# Fitting a minibinder to a Bacillales methyltransferase

How can a small helical protein fit a surface where charged groups, which are costly to strip of water, lie beside oily rings? This site on a Bacillales methylated-DNA–protein-cysteine methyltransferase poses that problem: loops rich in aspartate and glutamate adjoin tyrosines, prolines and a phenylalanine. All structures and binding outcomes here are computed predictions, and none has been measured.

Target sequence: MEKKMIYYSQLNHPYMKLIIAASDRGLVFVGTDHATLQEMMGECHKQFPQCEIYEDGQFKDPYISQFIEYLDGRRKEFTLPFDIQGTPFQREVWKVLCDIPYGKTMTYSEVAERIKKPKAVRAVGGAVGKNPLSIIIPCHRVIGKDGSLTGYSGGLDVKKKLLELEGIPY

Starting binder sequence: SAEETLKKIAKLRRAMHKTVRELKAAGISPALTKAVENKYKEEPGRLMKQWGRELEEEGRARKQ

Folding the sequences together gives this model.
């Protein structure tokens, strides 16, 4: 039985630093300016306890090129596959987030309504915060009812930078 | 297909890591081990570009 293999790269783009990790099936981690390699490795081992993790700066297309294009403002949609774990509830939330178009937002209450659990707004906030794939699962596009930037696991400064890149007023 | 290309990349990566582990276990110098590793990266690099093209083609078809 072959162990799960995960490859990561660090992107030092002028707009934002990223840590990007992928398995043979797709993306497993995307972290932004404040992410660390320790955080990435911890998340990878949580999802795949016996995985082997390798640095792979040589295999930058298309995982790296699509993120460069996005940070340059030249890409609005990604075509990269995912390979992430999550509870059924988390996966429902993340699926709804992936439907939020570039340059648009959704409130936490609207997300709860879209998964047909309108009373679960606080739990939706928890699921949004546990997103392992920053940017490509666009949790930065979820905002408070009054337009407030209530929280972002990658830091409010990162959330603001992403919203500004996409032309979203806040 | 993008899925088939990704499987080819995965196979080559596994072969590289197996070879590198065997060289290290045999006491082969770090410099020579690195040279072998670099050689293994050439073919996956070409496949990665192919994969990127296929992802864009399949992504466009899915949207249209």
């Amino acid at each position: 039985m072959e162990k799960k293999m995960i490859y990561y790269s660090q992107l030092n783009h002028p707009y934002m630093k990223l840590i990007i990790a992928a398995s043979d099936r797709g993306l497993v981690f995307v972290g932004t300016d404040h992410a660390t390699l320790q955080e990435m490795m911890g998340e990878c081992h949580k999802q795949f306890p016996q995985c082997e993790i390798y640095e792979d700066g040589q295999f930058k297309d298309p995982y790296i090129s699509q993120f460069i294009e996005y940070l340059d403002g030249r890409r609005k949609e990604f075509t990269l596959p995912f390979d992430i774990q999550g509870t059924p509830f988390q996966r429902e939330v993340w699926k709804v987030l992936c439907d939020i178009p570039y340059g648009k937002t959704m409130t936490y209450s609207e997300v709860a309504e879209r998964i047909k659990k309108p009373k679960a707004v606080r739990a939706v906030g928890g699921a949004v915060g546990k997103n392992p794939l920053s940017i490509i699962i666009p949790c930065h596009r979820v905002i408070g009812k009054d337009g407030s930037l209530t929280g972002y696991s990658g830091g409010l400064d990162v959330k603001k930078k992403l919203l500004e890149l996409e032309g979203i007023p806040y | 297909s993008a899925e088939e290309t990704l499987k080819k990349i995965a196979k080559l990566r596994r072969a590289m890591h197996k070879t590198v582990r065997e060289l290290k276990a045999a006491g082969i110098s770090p410099a020579l081990t690195k040279a072998v590793e670099n050689k293994y990266k050439e073919e996956p690099g070409r496949l990665m570009k192919q994969w990127g093209r296929e992802l864009e083609e399949e992504g466009r078809a899915r949207k249209q």

Each variant is made from, and compared with, the working design, meaning the best so far.

## 1. Leu55Met and Glu56Leu

Problem: In helix 2, what follows from Leu55Met, which adds flexibility, and Glu56Leu, which removes a charge?

Solution: Predicted binding is weaker, and the variant cannot be placed reliably. Leu55 had rested on target Pro62 and Thr79, while Glu56 hydrogen-bonded to target Gln66 and paired with Arg75. Leucine cannot make those polar bonds, a plausible cost, though either replacement could be responsible.

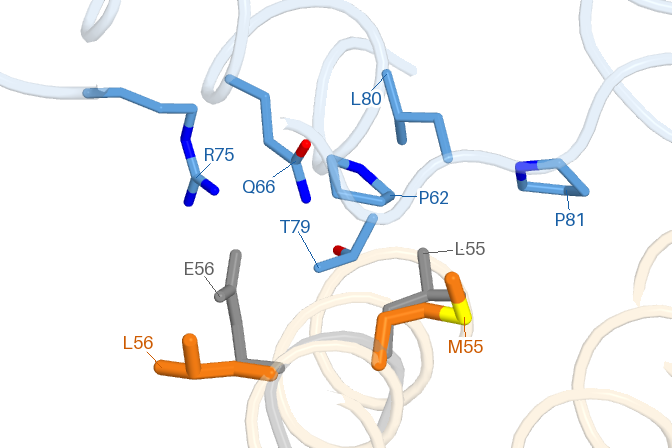
Leu55Met and Glu56Leu laid onto the earlier design's pose, with old side chains gray, new ones orange and target residues, including Pro62, Gln66 and Arg75, blue. The close-ups each come from a single predicted structure, whose polar contacts are dashed; the text counts only contacts that most of the models share.

## 2. Trp51Val

Problem: What happens when Trp51Val shrinks a large aromatic side chain in helix 2?

Solution: Predicted binding is about the same, and Trp51 stays. Tryptophan covers target Pro62, Tyr63 and Pro81, whereas valine reaches only Pro62. Binder Leu55 picks up Pro81, which may compensate, although helix 1 also loses some contacts.

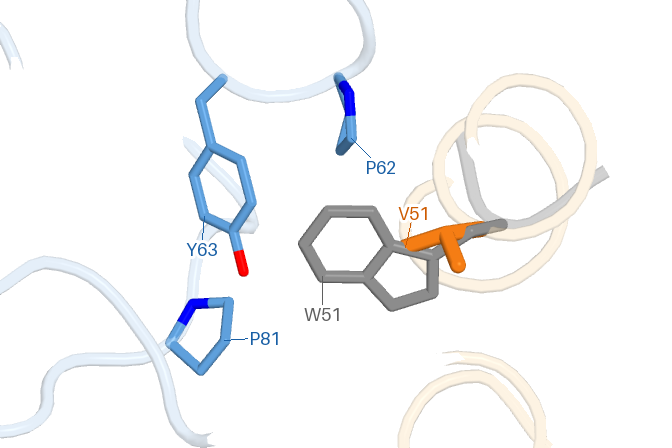
Trp51Val beside target Pro62, Tyr63 and Pro81.

## 3. Arg13Tyr

Problem: How does Arg13Tyr, trading charge for a ring in helix 1, fare?

Solution: The variant is predicted to bind more weakly, with no dependable pose. Arg13 lies against target Tyr7 and Phe59 and forms a salt bridge with Asp56. Tyrosine could supply packing but no positive charge, which suggests that the bridge matters.

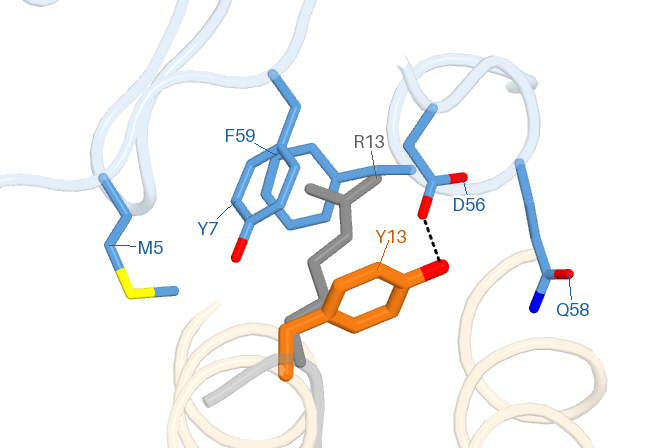
Arg13Tyr with target Tyr7, Asp56 and Phe59.

## 4. Met48Tyr and Leu55Tyr

Problem: What comes of adding rings to helix 2 through Met48Tyr and Leu55Tyr?

Solution: The pair brings a predicted loss. In the working design, Met48 meets target Phe59 and Asp61, and Leu55 meets target Pro62 and Thr79. Rigid rings may fit these places poorly, but the new pose is uncertain and neither replacement is tested alone.

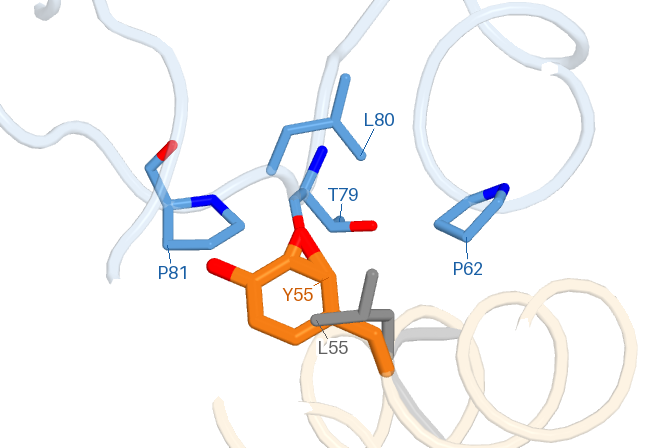
Leu55Tyr near target Pro62, Thr79 and Pro81.

## 5. Lys63Arg

Problem: Does Lys63Arg, near the end of helix 2, make a difference?

Solution: Predicted binding hardly changes, so Lys63 remains. Either side chain forms a salt bridge with target Glu77, apparently making the shape of the positive group unimportant.

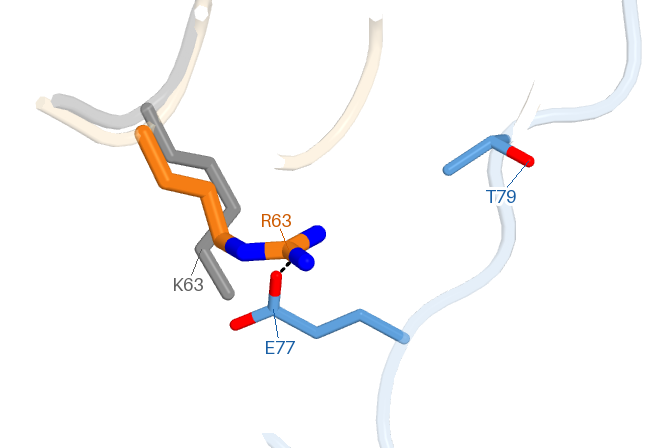
Lys63Arg with target Glu77 and Thr79.

## 6. Arg13Pro

Problem: How does the binder respond to Arg13Pro in helix 1?

Solution: It is predicted to bind more weakly, and its placement is unresolved. Like tyrosine, proline cannot reproduce arginine's salt bridge to target Asp56. It also lacks a backbone amide hydrogen and may distort the helix.

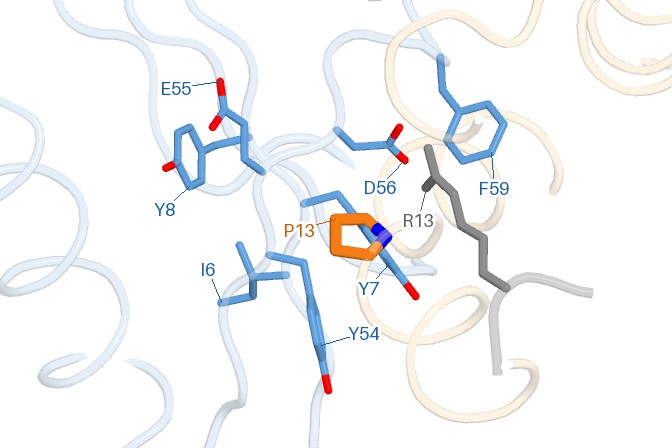
Arg13Pro laid onto the earlier design's pose, near target Tyr7, Asp56 and Phe59.

## 7. Lys41Arg and Glu56Lys

Problem: In helix 2, Lys41Arg keeps a charge and Glu56Lys reverses one. What results?

Solution: Predicted binding weakens, and no reliable pose emerges. Lys41 only grazes target Gln58, whereas Glu56 bonds to target Gln66 and Arg75. A lysine facing that arginine could be repelled, making the reversal the likelier cause, though it is not isolated.

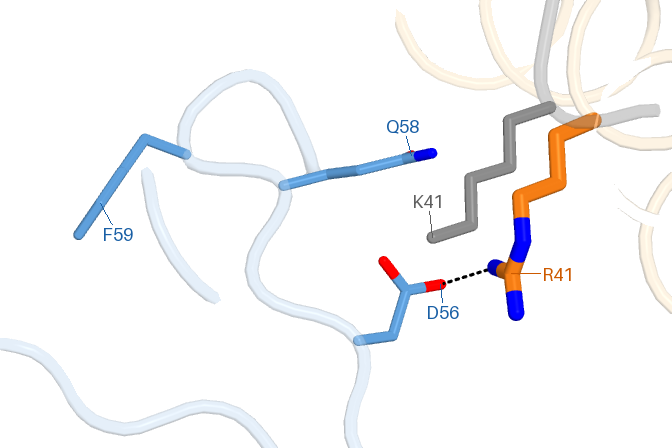
Lys41Arg near target Asp56, Gln58 and Phe59.

## 8. Met48Asn

Problem: What does the shorter, polar side chain of Met48Asn do in helix 2?

Solution: Predicted binding stays roughly level, and Met48 is retained. Asparagine gives up methionine's contacts with target Phe59 and Asp61 and touches Pro62 instead. A long hydrophobic chain therefore seems optional here.

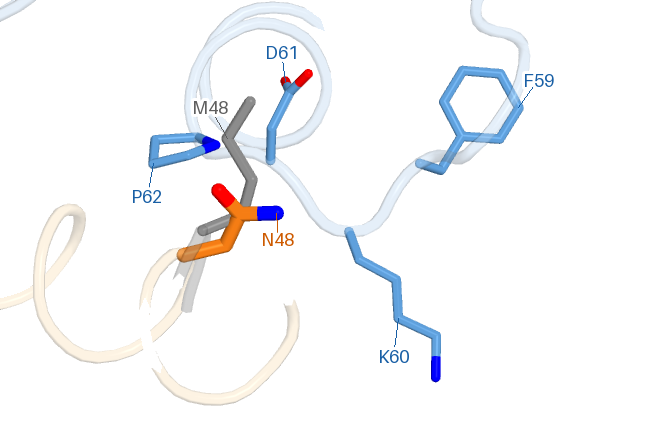
Met48Asn with target Phe59, Asp61 and Pro62.

## 9. Arg14Glu

Problem: What is the effect of reversing a helix 1 charge with Arg14Glu?

Solution: There is little predicted change, and Arg14 stays. Glutamate still rests on target Met5, but loses the salt bridges to target Glu2 and Asp24 and the hydrogen bond to the Lys3 backbone. It also sits near Glu2's like charge. New packing by binder Met48 and Lys49 may offset this, but the contacts do not readily explain the tolerance.

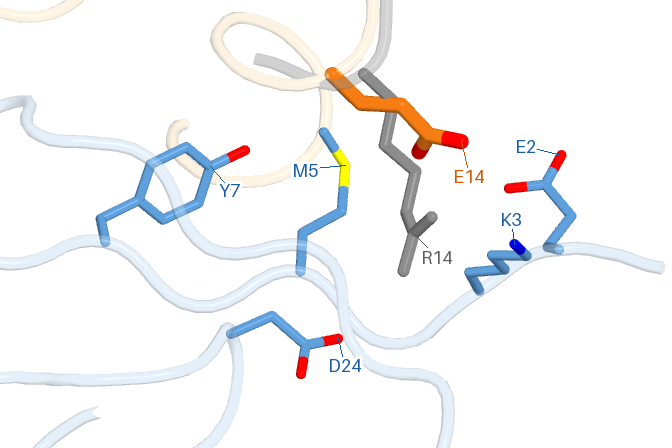
Arg14Glu among target Glu2, Lys3, Met5 and Asp24.

## 10. Gly59Ala

Problem: What does the methyl group added by Gly59Ala do in helix 2?

Solution: It yields a predicted gain, and Ala59 joins the working design. Glycine scarcely reaches target Thr79, while alanine sits against it and generally favors a helix more. Both effects may help. Elsewhere, binder Arg13 gains bonds to target Asp61 and the Asp56 backbone, and binder His17 to Asp56, so the benefit may not be purely local.

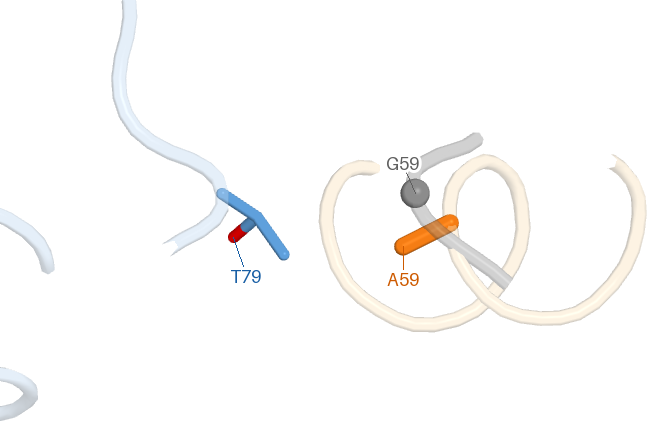
Gly59Ala beside target Thr79.

## 11. Leu6Arg

Problem: How does Leu6Arg, placing a charge early in helix 1, fare?

Solution: The variant is predicted to bind more tightly and becomes the working design. Leu6 had only brushed the target, while arginine lies along target Asp24 and Arg25 and forms a salt bridge with Asp24. This apparently outweighs both Arg25's nearby positive charge and the loss of binder Arg14's bridge to Asp24. Binder Arg13 also loses its newly gained bonds, while His17 gains a hydrogen bond to target Tyr7.

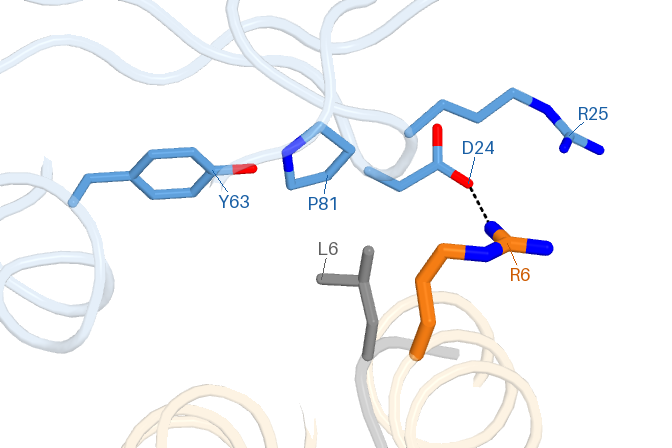
Leu6Arg with target Asp24, Arg25, Tyr63 and Pro81.

## 12. Lys41His and Leu55His

Problem: What happens when Lys41His and Leu55His put imidazole rings on helix 2?

Solution: Predicted binding is far weaker. His41 keeps lysine's contact with target Gln58. His55, replacing a leucine now in only light contact, touches target Pro81 and hydrogen-bonds to the Thr79 backbone, while binder Glu56 loses its bond to target Gln66. That disturbance may contribute, but it does not clearly explain so large a loss, and neither replacement is isolated.

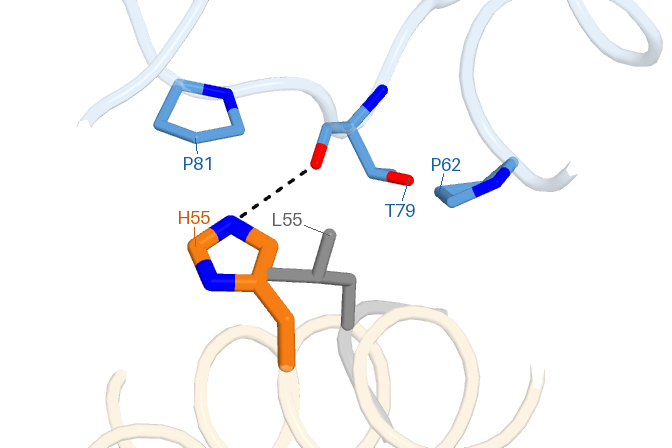
Leu55His beside target Pro62, Thr79 and Pro81.

## 13. Pro44Ile and Gly45Tyr

Problem: What follows from the adjacent replacements Pro44Ile and Gly45Tyr in helix 2?

Solution: Predicted binding is stronger, and both are carried forward. Neither old residue touches the target consistently, nor does Ile44. Tyr45 settles against target Gln58, which binder Lys41 releases. The gain could come from this packing, from removing proline and glycine, which tend to destabilize helices, or from both.

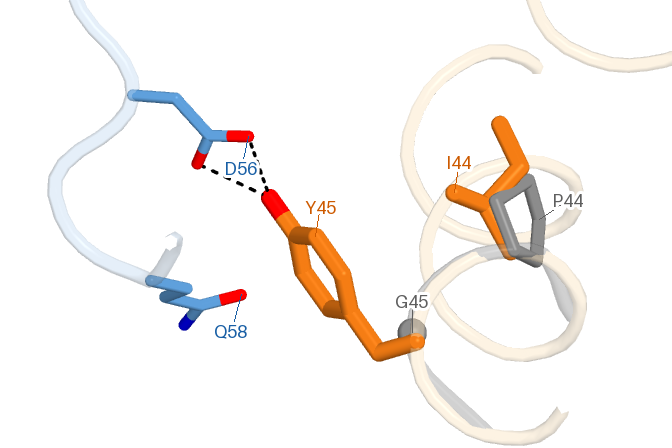
Pro44Ile and Gly45Tyr with target Asp56 and Gln58.

## 14. Arg14Lys

Problem: Does Arg14Lys, which keeps a positive charge in helix 1, matter?

Solution: Predicted binding is essentially unchanged, so Arg14 remains. Lysine preserves the packing and salt bridge with target Glu2 but loses contact with Met5. Together with the glutamate result, this suggests a permissive position.

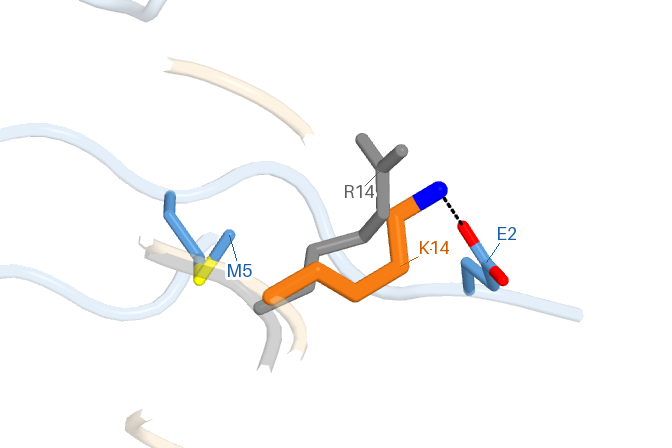
Arg14Lys near target Glu2 and Met5.

## 15. Arg6His

Problem: What does Arg6His, a shorter and mostly neutral replacement in helix 1, bring?

Solution: It brings a predicted loss. Histidine touches target Arg25 and hydrogen-bonds to the Asp24 backbone, but lacks arginine's salt bridge. Binder Arg14 resumes pairing with Asp24, yet this does not seem to replace the reach and charge of Arg6.

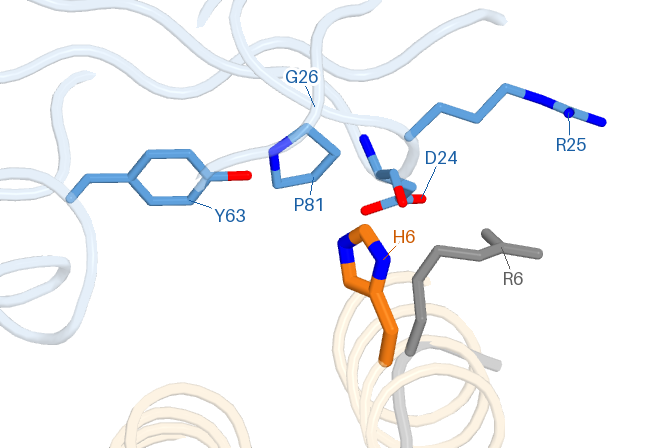
Arg6His with target Asp24, Arg25 and Gly26.

## 16. Leu55Phe

Problem: How does Leu55Phe, enlarging a hydrophobic side chain in helix 2, turn out?

Solution: The variant is predicted to bind more weakly. Leucine rests on target Pro81, and phenylalanine extends this to Thr79 and Leu80. However, binder Glu56 loses its bonds to target Gln66 and Arg75, and binder His17 leaves target Met5. The ring appears to gain packing at the expense of more useful contacts.

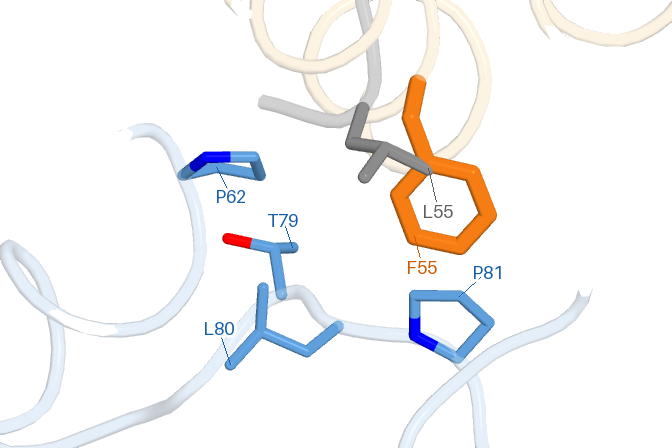
Leu55Phe among target Pro62, Thr79, Leu80 and Pro81.

## What this target wants

The best design overall is variant 13, which carries Leu6Arg, Pro44Ile, Gly45Tyr and Gly59Ala. It is predicted to bind far more tightly than the start, with a confidently modelled interface.

Final binder sequence: SAEETRKKIAKLRRAMHKTVRELKAAGISPALTKAVENKYKEEIYRLMKQWGRELEEEARARKQ

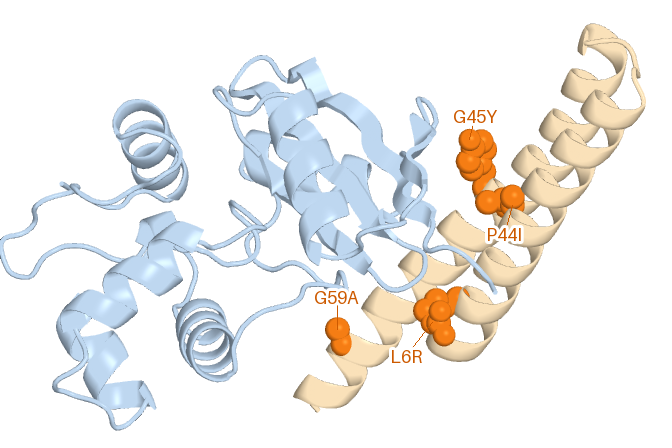
The final complex, with the target pale blue, the binder pale orange and side chains that differ from the start as orange spheres.

On helix 1, the predictions favor arginines at positions 6 and 13, facing target Asp24 and Asp56. Binder Ala10 rests on target Asp24, and binder His17 meets target Met5, Tyr7 and Tyr54, though neither position is varied.

On helix 2, they favor leucine at 55 against target Pro81, glutamate at 56 for target Gln66 and Arg75, and alanine at 59 against target Thr79. The case for Glu56 is indirect, since it is never replaced alone. Binder Ile44 and Tyr45 are favored as a pair, with the ring on target Gln58. Binder positions 14, 48, 51 and 63 touch the target but tolerate the single replacements tried.

The predictions argue against giving up Arg6 or Arg13, placing a ring at 55, or otherwise disturbing the polar bonds of Glu56.